# Side-chain replacements in a minibinder against a DUF7352 protein

The target is a DUF7352 domain-containing protein from unclassified Caudoviricetes.

Target sequence: MITIWKYTVPVTDSTGFIVKDAKLICVLSAALTPNTDPRKHEIDIWVVVDRSQITEPLTVPIEIRGTGNPLFEVGDFIGTVRDGDFLVWHVFTGADFKGWKVANYG

Starting binder: SPSNSPAFREFEGLPDDELLQKFIKIIAKLLGSSDEEVKQKIRKGFFEKREELKDDLEGLFNYTFSYVINN

Here is the predicted structure of the unmutated complex.
């Protein structure tokens, strides 16, 4: 069973989520979390998982960088999102978490 | 020079103290914090990058916002 799951992370330099009860296949995209509270700054991240394969919980590290800020210790690029009129976030996997933008069904 | 988003046009050329006050007000609204809470945290981050990002107001703002939320 291949499907798409969504995780929500706070905007901070380093964060992440845990994929469990399925195998992570790839990381798809990122978008600003819709929120009625404008003080919440969160990002949705979509992934492809295989629910027929239950693996050990996998921490997916996420690195978030604002426009013009130093860019170190990042992995694969996931996406760029606007957060209102003043903020733009560039979202990556962690530096040691590369190769996940390509589907891995095997 | 990198281009700034349109929202930053009215801040171009402001003296540093005035620019800092503008950033404090905006960041406080974005975080739901008081101006004083932001003011306590922001100065080091703002001035640390002010010269490096002097013409990149969008970059300076994003750095300063991140500095406040991580400190």
């Amino acid at each position: 069973m291949i499907t798409i799951w969504k995780y929500t992370v706070p905007v901070t330099d380093s964060t992440g989520f845990i994929v469990k009860d399925a195998k992570l296949i790839c990381v798809l995209s990122a978008a600003l979390t819709p929120n009625t509270d404008p003080r919440k700054h969160e990002i949705d991240i979509w992934v492809v998982v295989d629910r027929s394969q239950i693996t050990e919980p996998l921490t997916v590290p996420i690195e978030i960088r604002g426009t013009g800020n130093p860019l170190f210790e990042v992995g694969d690029f996931i996406g760029t999102v606007r957060d209102g009129d003043f903020l733009v976030w560039h979202v990556f996997t962690g530096a040691d978490f590369k190769g996940w933008k390509v589907a891995n069904y095997g | 020079s990198p281009s700034n988003s349109p929202a930053f046009r009215e801040f171009e050329g402001l003296p540093d103290d005035e620019l800092l006050q503008k950033f404090i007000k905006i960041i406080a609204k974005l975080l739901g914090s008081s101006d004083e809470e932001v003011k306590q945290k922001i100065r080091k981050g703002f001035f640390e990058k002010r010269e490096e990002l002097k013409d990149d107001l969008e970059g300076l703002f994003n750095y300063t916002f991140s500095y406040v939320i991580n400190n």

Every structure here, and every gain, loss or tie, is a computational estimate rather than a measurement.

## Mutant 1

The starting binder, our first template, changes lysine 29 to glutamate in helix 2, where the lysine grazes target Arg39. Computed binding goes up, and this mutant becomes the template.

Glutamate also only grazes Arg39, but may suit its positive charge better. Binder Ser66 and Asn70 gain hydrogen bonds to target Asn69 and the Asp13 backbone, respectively.

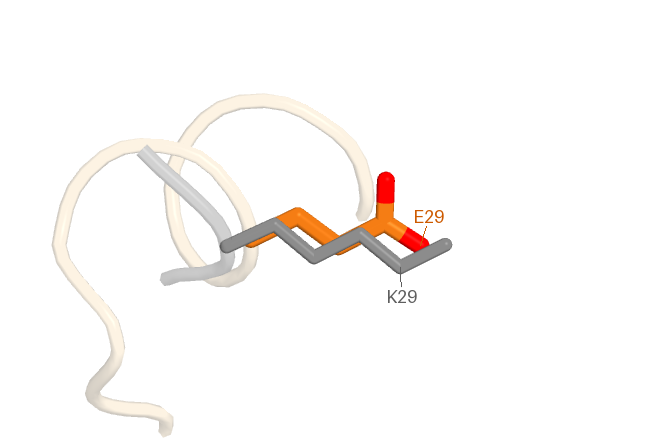
Lysine 29 (gray) to glutamate (orange), with no target residue (otherwise blue) close enough to draw. These views use one predicted model apiece and draw its polar contacts as dashes; the discussion ignores those that don't recur across predictions.

## Mutant 2

Helix 4 changes phenylalanine 61 to glutamate, removing a ring that rests against target Phe86 and Leu87. The mutant scores far below the template. No reliable pose emerges, plausibly because burying a charge against these hydrophobic residues is costly.

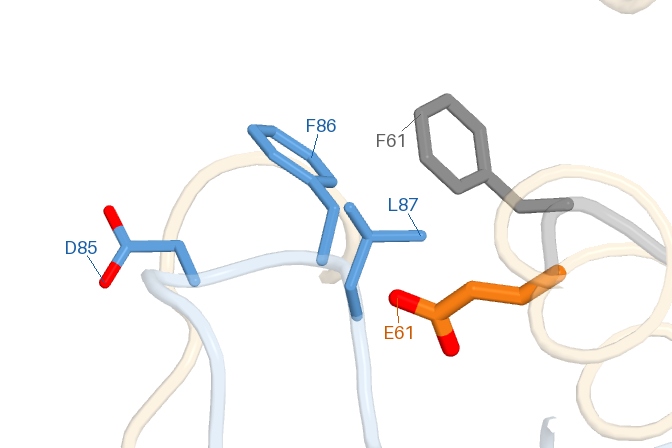
Phenylalanine 61 to glutamate, overlaid on the template's pose, with target Asp85, Phe86 and Leu87.

## Mutant 3

The replacement is leucine 30 to phenylalanine, in helix 2. The leucine meets target His41 through packing and a backbone hydrogen bond. Computed binding goes down. The binder's placement becomes uncertain; the larger, rigid ring may not fit.

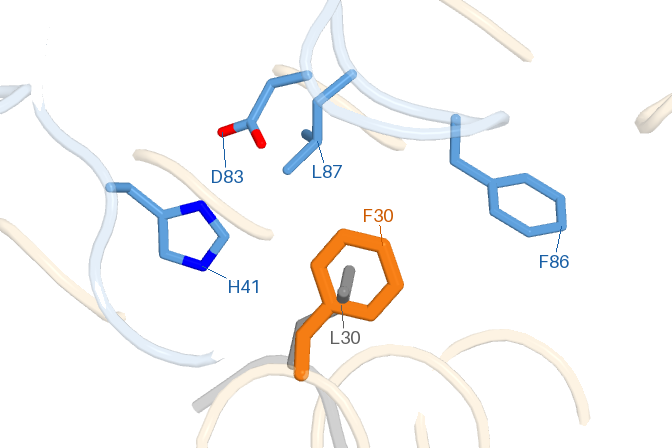
Leucine 30 to phenylalanine, with target His41, Asp83, Phe86 and Leu87.

## Mutant 4

This mutant combines phenylalanine 8 to isoleucine, phenylalanine 61 to leucine and phenylalanine 65 to tyrosine. On the target, the first ring touches Phe86, the second Phe86 and Leu87, and the third His41, Leu87 and Trp89.

It underperforms badly in silico, with no dependable pose. Reduced hydrophobic coverage or a buried hydroxyl could be responsible.

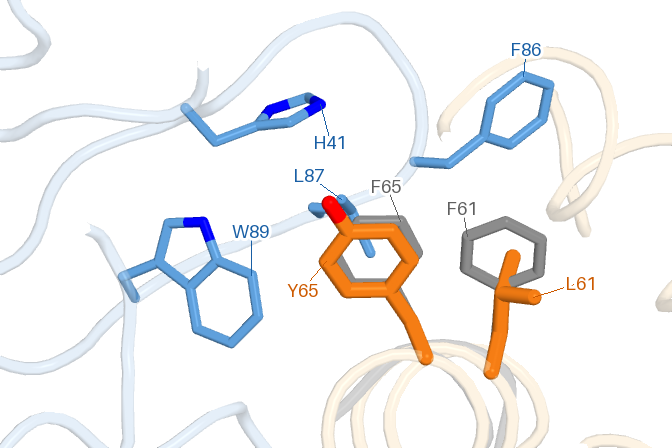
Phenylalanine 65 to tyrosine and phenylalanine 61 to leucine, with target His41, Phe86, Leu87 and Trp89.

## Mutant 5

Phenylalanine 8 to leucine accompanies leucine 31 to valine and serine 66 to asparagine. The originals respectively contact target Phe86, brush Arg39 and hydrogen-bond to Asn69. The set is predicted to diminish binding.

Binder Leu8 still reaches target Phe86, while binder Asn66 bonds to target Asp13 instead. Binder Ala7 and Phe11 lose contact with target Asp85 and Phe86, respectively. No single cause is isolated.

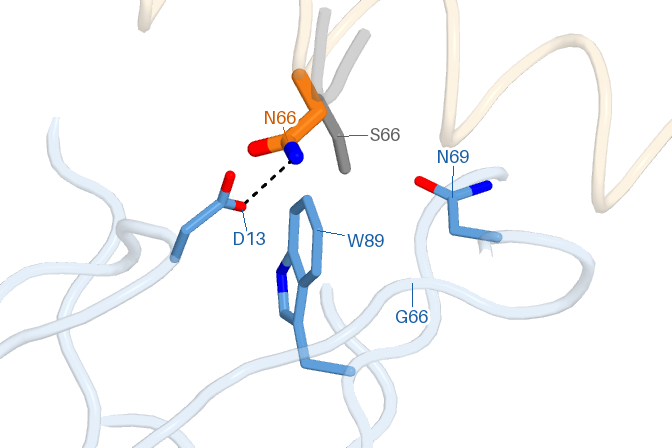
Serine 66 to asparagine, with target Asp13, Gly66, Asn69 and Trp89.

## Mutant 6

Helix 1 changes phenylalanine 8 to methionine, at a contact with target Phe86. Computed binding is essentially unchanged, and the template stays.

Methionine keeps that contact, suggesting that a flexible hydrophobic chain suffices. Binder Ala7 and Phe11 lose the same contacts as in mutant 5, so those losses alone probably do not explain that decline.

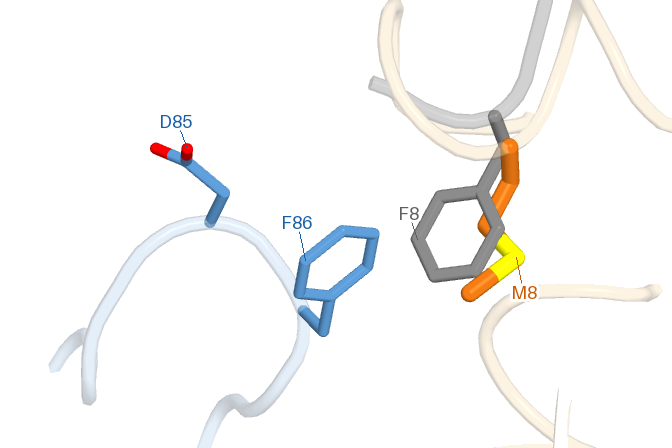
Phenylalanine 8 to methionine, with target Asp85 and Phe86.

## Mutant 7

Phenylalanine 11 to aspartate is paired with tyrosine 63 to tryptophan. The phenylalanine leans on target Phe86, the tyrosine on target Asn69 and Pro70. Computed binding drops steeply, and the pose is unreliable. Either charge beside a hydrophobic ring or tryptophan's bulk might be the cause.

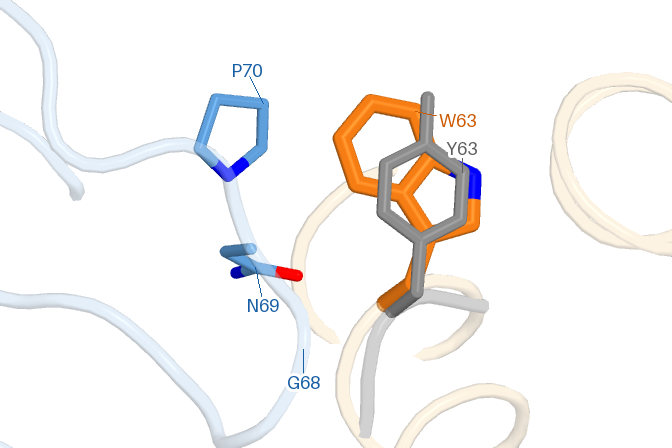
Tyrosine 63 to tryptophan, with target Gly68, Asn69 and Pro70.

## Mutant 8

The replacements are leucine 31 to tyrosine, at a glancing contact with target Arg39, and aspartate 56 to asparagine, at a loop position with no steady partner. The pair outperforms the template in silico and is carried forward.

Neither new residue engages the target more closely, although binder Ile69 now meets target Thr12. The contacts offer no clear explanation.

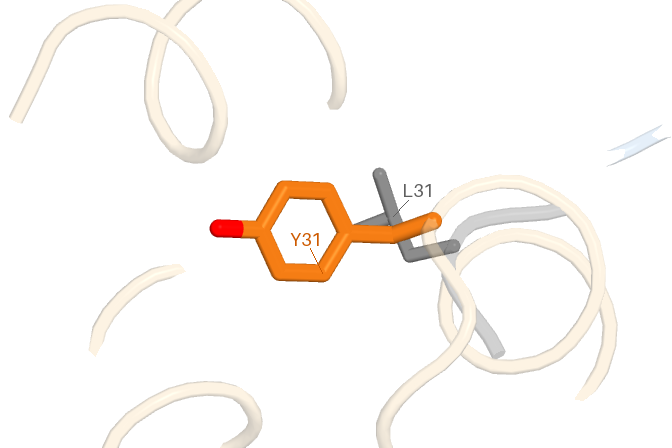
Leucine 31 to tyrosine, with no target residue near enough to show.

## Mutant 9

Tyrosine 31 to phenylalanine comes with glutamate 58 to tyrosine. The old tyrosine skims target Arg39, and the glutamate skims target Thr67, Phe86 and Val88. This mutant scores far below the template and cannot be placed reliably. A ring at 58 may crowd the interface, though the hydroxyl lost at 31 could also matter.

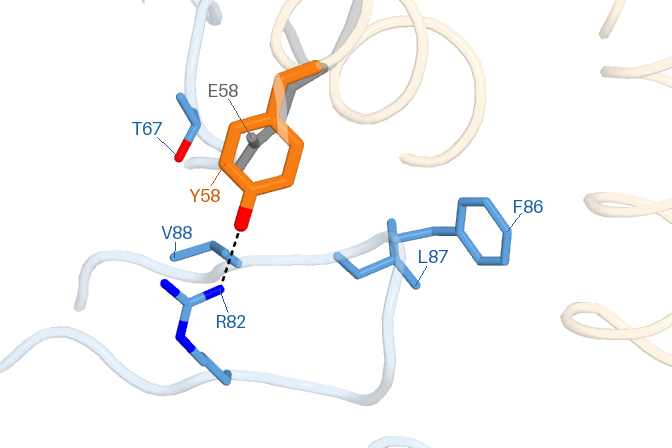
Glutamate 58 to tyrosine, with target Thr67, Arg82, Phe86 and Val88.

## Mutant 10

Helix 2 changes alanine 28 to glutamate, at a site without lasting target contact. The mutant scores level with the template and is set aside. The glutamate finds no partner either, and a new hydrogen bond from binder Glu58 to target Thr67 brings no evident benefit.

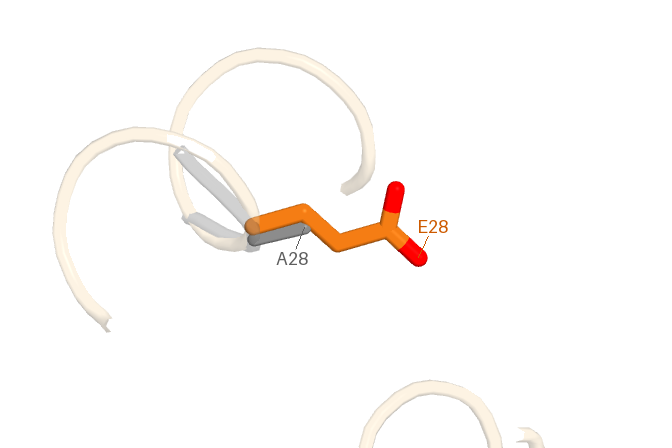
Alanine 28 to glutamate, with no target residue in drawing range.

## Mutant 11

This mutant carries glycine 32 to aspartate, leucine 53 to glutamine and tyrosine 63 to leucine. The first two originals lightly touch target Arg39 and Gly68, respectively; the tyrosine lies against target Asn69 and Pro70.

Computed binding falls sharply, leaving no trustworthy pose. Lost ring-to-proline packing is one possible cause, and a disturbed binder fold is another.

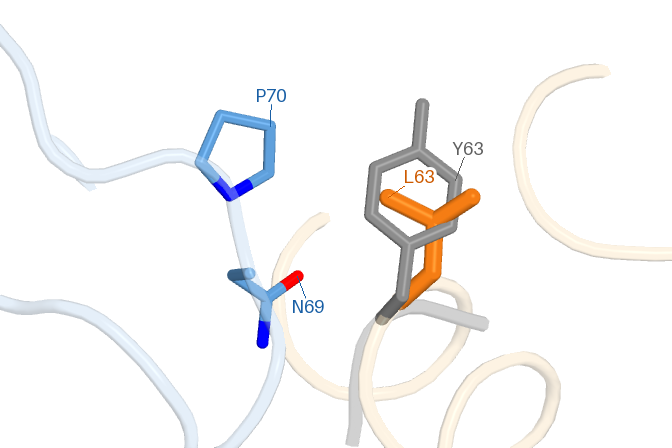
Tyrosine 63 to leucine, overlaid on the template's pose, with target Asn69 and Pro70.

## Mutant 12

Helix 4 changes asparagine 62 to phenylalanine. The asparagine nestles against target Gly66, Thr67 and Leu87 and hydrogen-bonds to the target backbone at Phe86 and Val88.

The replacement is predicted to diminish binding greatly. The pose is uncertain, probably because a bulky ring cannot supply the amide's hydrogen bonds.

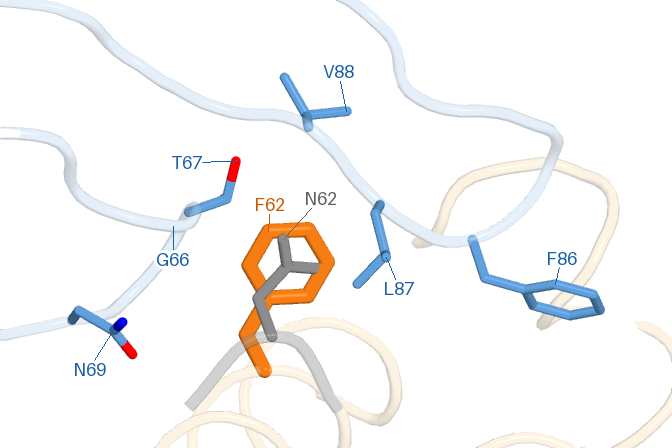
Asparagine 62 to phenylalanine, with target Gly66, Thr67, Phe86, Leu87 and Val88.

## Mutant 13

Glutamate 10 to lysine reverses a charge in helix 1 that has no steady target partner. Computed binding holds about even, so the template stays. Lysine likewise makes no stable contact, and binder Ile69 loses its contact with target Val11 at little apparent cost.

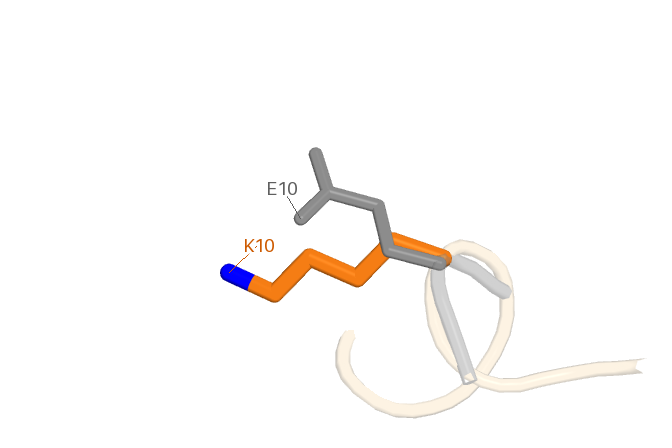
Glutamate 10 to lysine, with no target residue close enough to appear.

## Mutant 14

Alanine 28 to glutamate returns, with phenylalanine 47 to lysine in helix 3 and threonine 64 to proline in helix 4. None of the originals consistently touches the target. The combination is predicted to boost binding greatly and becomes the template.

The new residues also lack steady contacts. However, binder Glu58 now hydrogen-bonds to target Thr67 and meets Val88, while binder Asn62 trades its bond to the target Phe86 backbone for one to Asn69. Since the replacement at 28 is neutral alone, one or both of the others probably matter, perhaps by shifting helix 4.

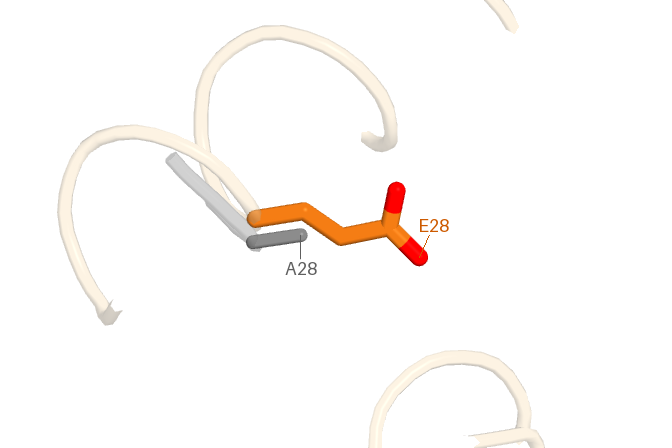
Alanine 28 to glutamate, with no target residue near enough to draw.

## Mutant 15

Isoleucine 26 to valine joins glutamate 58 to tryptophan and phenylalanine 65 to isoleucine. On the target, the old isoleucine touches Phe86, the glutamate Thr67 and Val88, and the phenylalanine His41, Leu87 and Trp89.

In silico, the mutant underperforms severely and has no credible pose. The smaller side chains may leave gaps, or tryptophan may be too bulky.

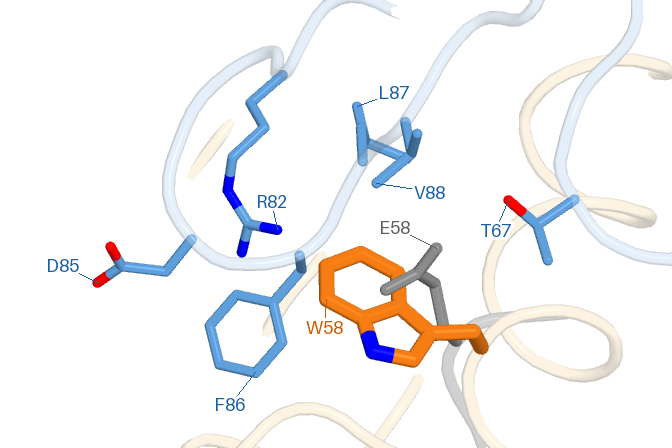
Glutamate 58 to tryptophan, with target Thr67, Arg82, Phe86 and Val88.

## Mutant 16

The replacements are leucine 53 to phenylalanine, phenylalanine 61 to tyrosine and serine 66 to aspartate. The originals respectively graze target Gly68, press against Phe86 and Leu87, and brush Asn69 and Trp89.

Computed binding goes far down, and the placement is doubtful. Added polarity beside hydrophobic target residues may contribute, though the effects cannot be separated.

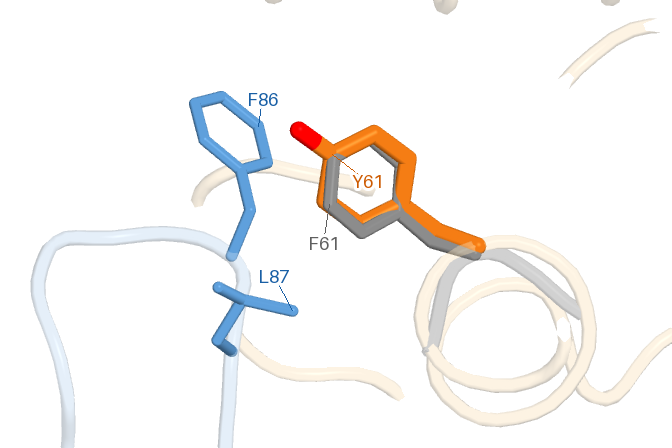
Phenylalanine 61 to tyrosine, with target Phe86 and Leu87.

## Mutant 17

Glutamate 58 to histidine accompanies asparagine 62 to leucine. The glutamate hydrogen-bonds to target Thr67, the asparagine to target Asn69 and the Val88 backbone.

The pair scores far below the template, without a reliable pose. Like phenylalanine, leucine lacks the bonding amide, a likely cost, although histidine may also contribute.

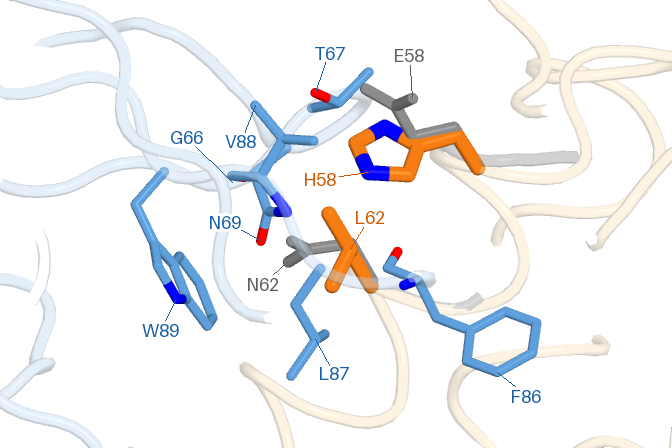
Asparagine 62 to leucine and glutamate 58 to histidine, overlaid on the template's pose, with target Thr67, Asn69 and Val88.

## Mutant 18

Serine 5 to phenylalanine is combined with serine 66 to glutamate. The first serine, in a loop, skims target Arg82 and Asp85; the second skims target Asn69 and Trp89. Computed binding declines heavily.

The new ring contacts target Arg82, Phe86 and Val88. The glutamate hydrogen-bonds to target Asn69 and the Gly66 backbone, but sits near negatively charged Asp13, and binder Asn62 loses its bond to target Asn69. Repulsion and displaced interactions may outweigh the added contacts.

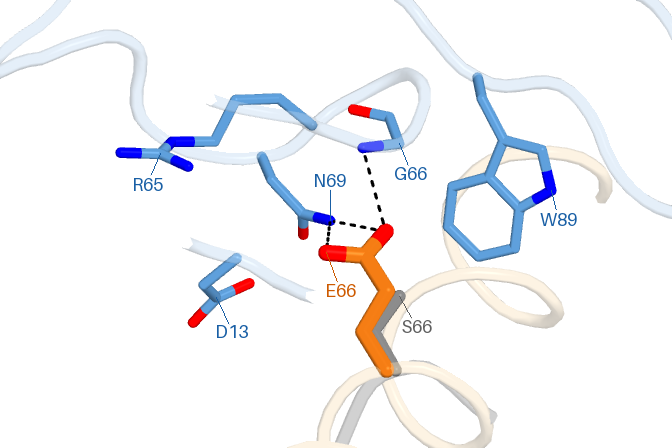
Serine 66 to glutamate, with target Asp13, Gly66, Asn69 and Trp89.

## What this target wants

Mutant 14 is the overall best, scoring far above the start. It carries alanine 28 to glutamate, lysine 29 to glutamate, leucine 31 to tyrosine, phenylalanine 47 to lysine, aspartate 56 to asparagine and threonine 64 to proline.

Final binder: SPSNSPAFREFEGLPDDELLQKFIKIIEELYGSSDEEVKQKIRKGFKEKREELKDNLEGLFNYPFSYVINN

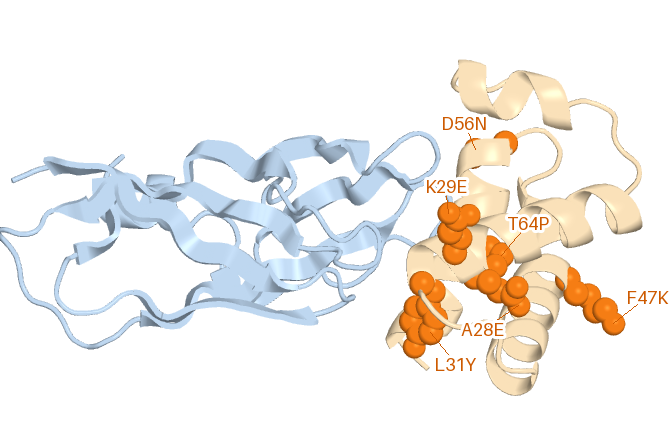
The final complex, with the target pale blue, the binder pale orange and replaced side chains as orange spheres.

The predictions favor hydrophobic cover for target Phe86, Leu87 and Trp89, supplied by binder Phe8, Phe11, Ile26, Leu30, Phe61 and Phe65, with methionine tolerated at 8. They also favor a small hydrogen-bonding amide at binder position 62, facing the target Val88 backbone. Around this core, binder Glu58 bonds to target Thr67, binder Tyr63 lies against target Asn69 and Pro70, and binder Asn70 bonds to target Thr12 and Asp13.

Single replacements argue against negative charge at binder position 61 and phenylalanine at 30 or 62. Combined replacements warn, less directly, against rings at 58 and acidic residues at 66. Every predicted gain comes from keeping the core residues and changing positions with little or no target contact.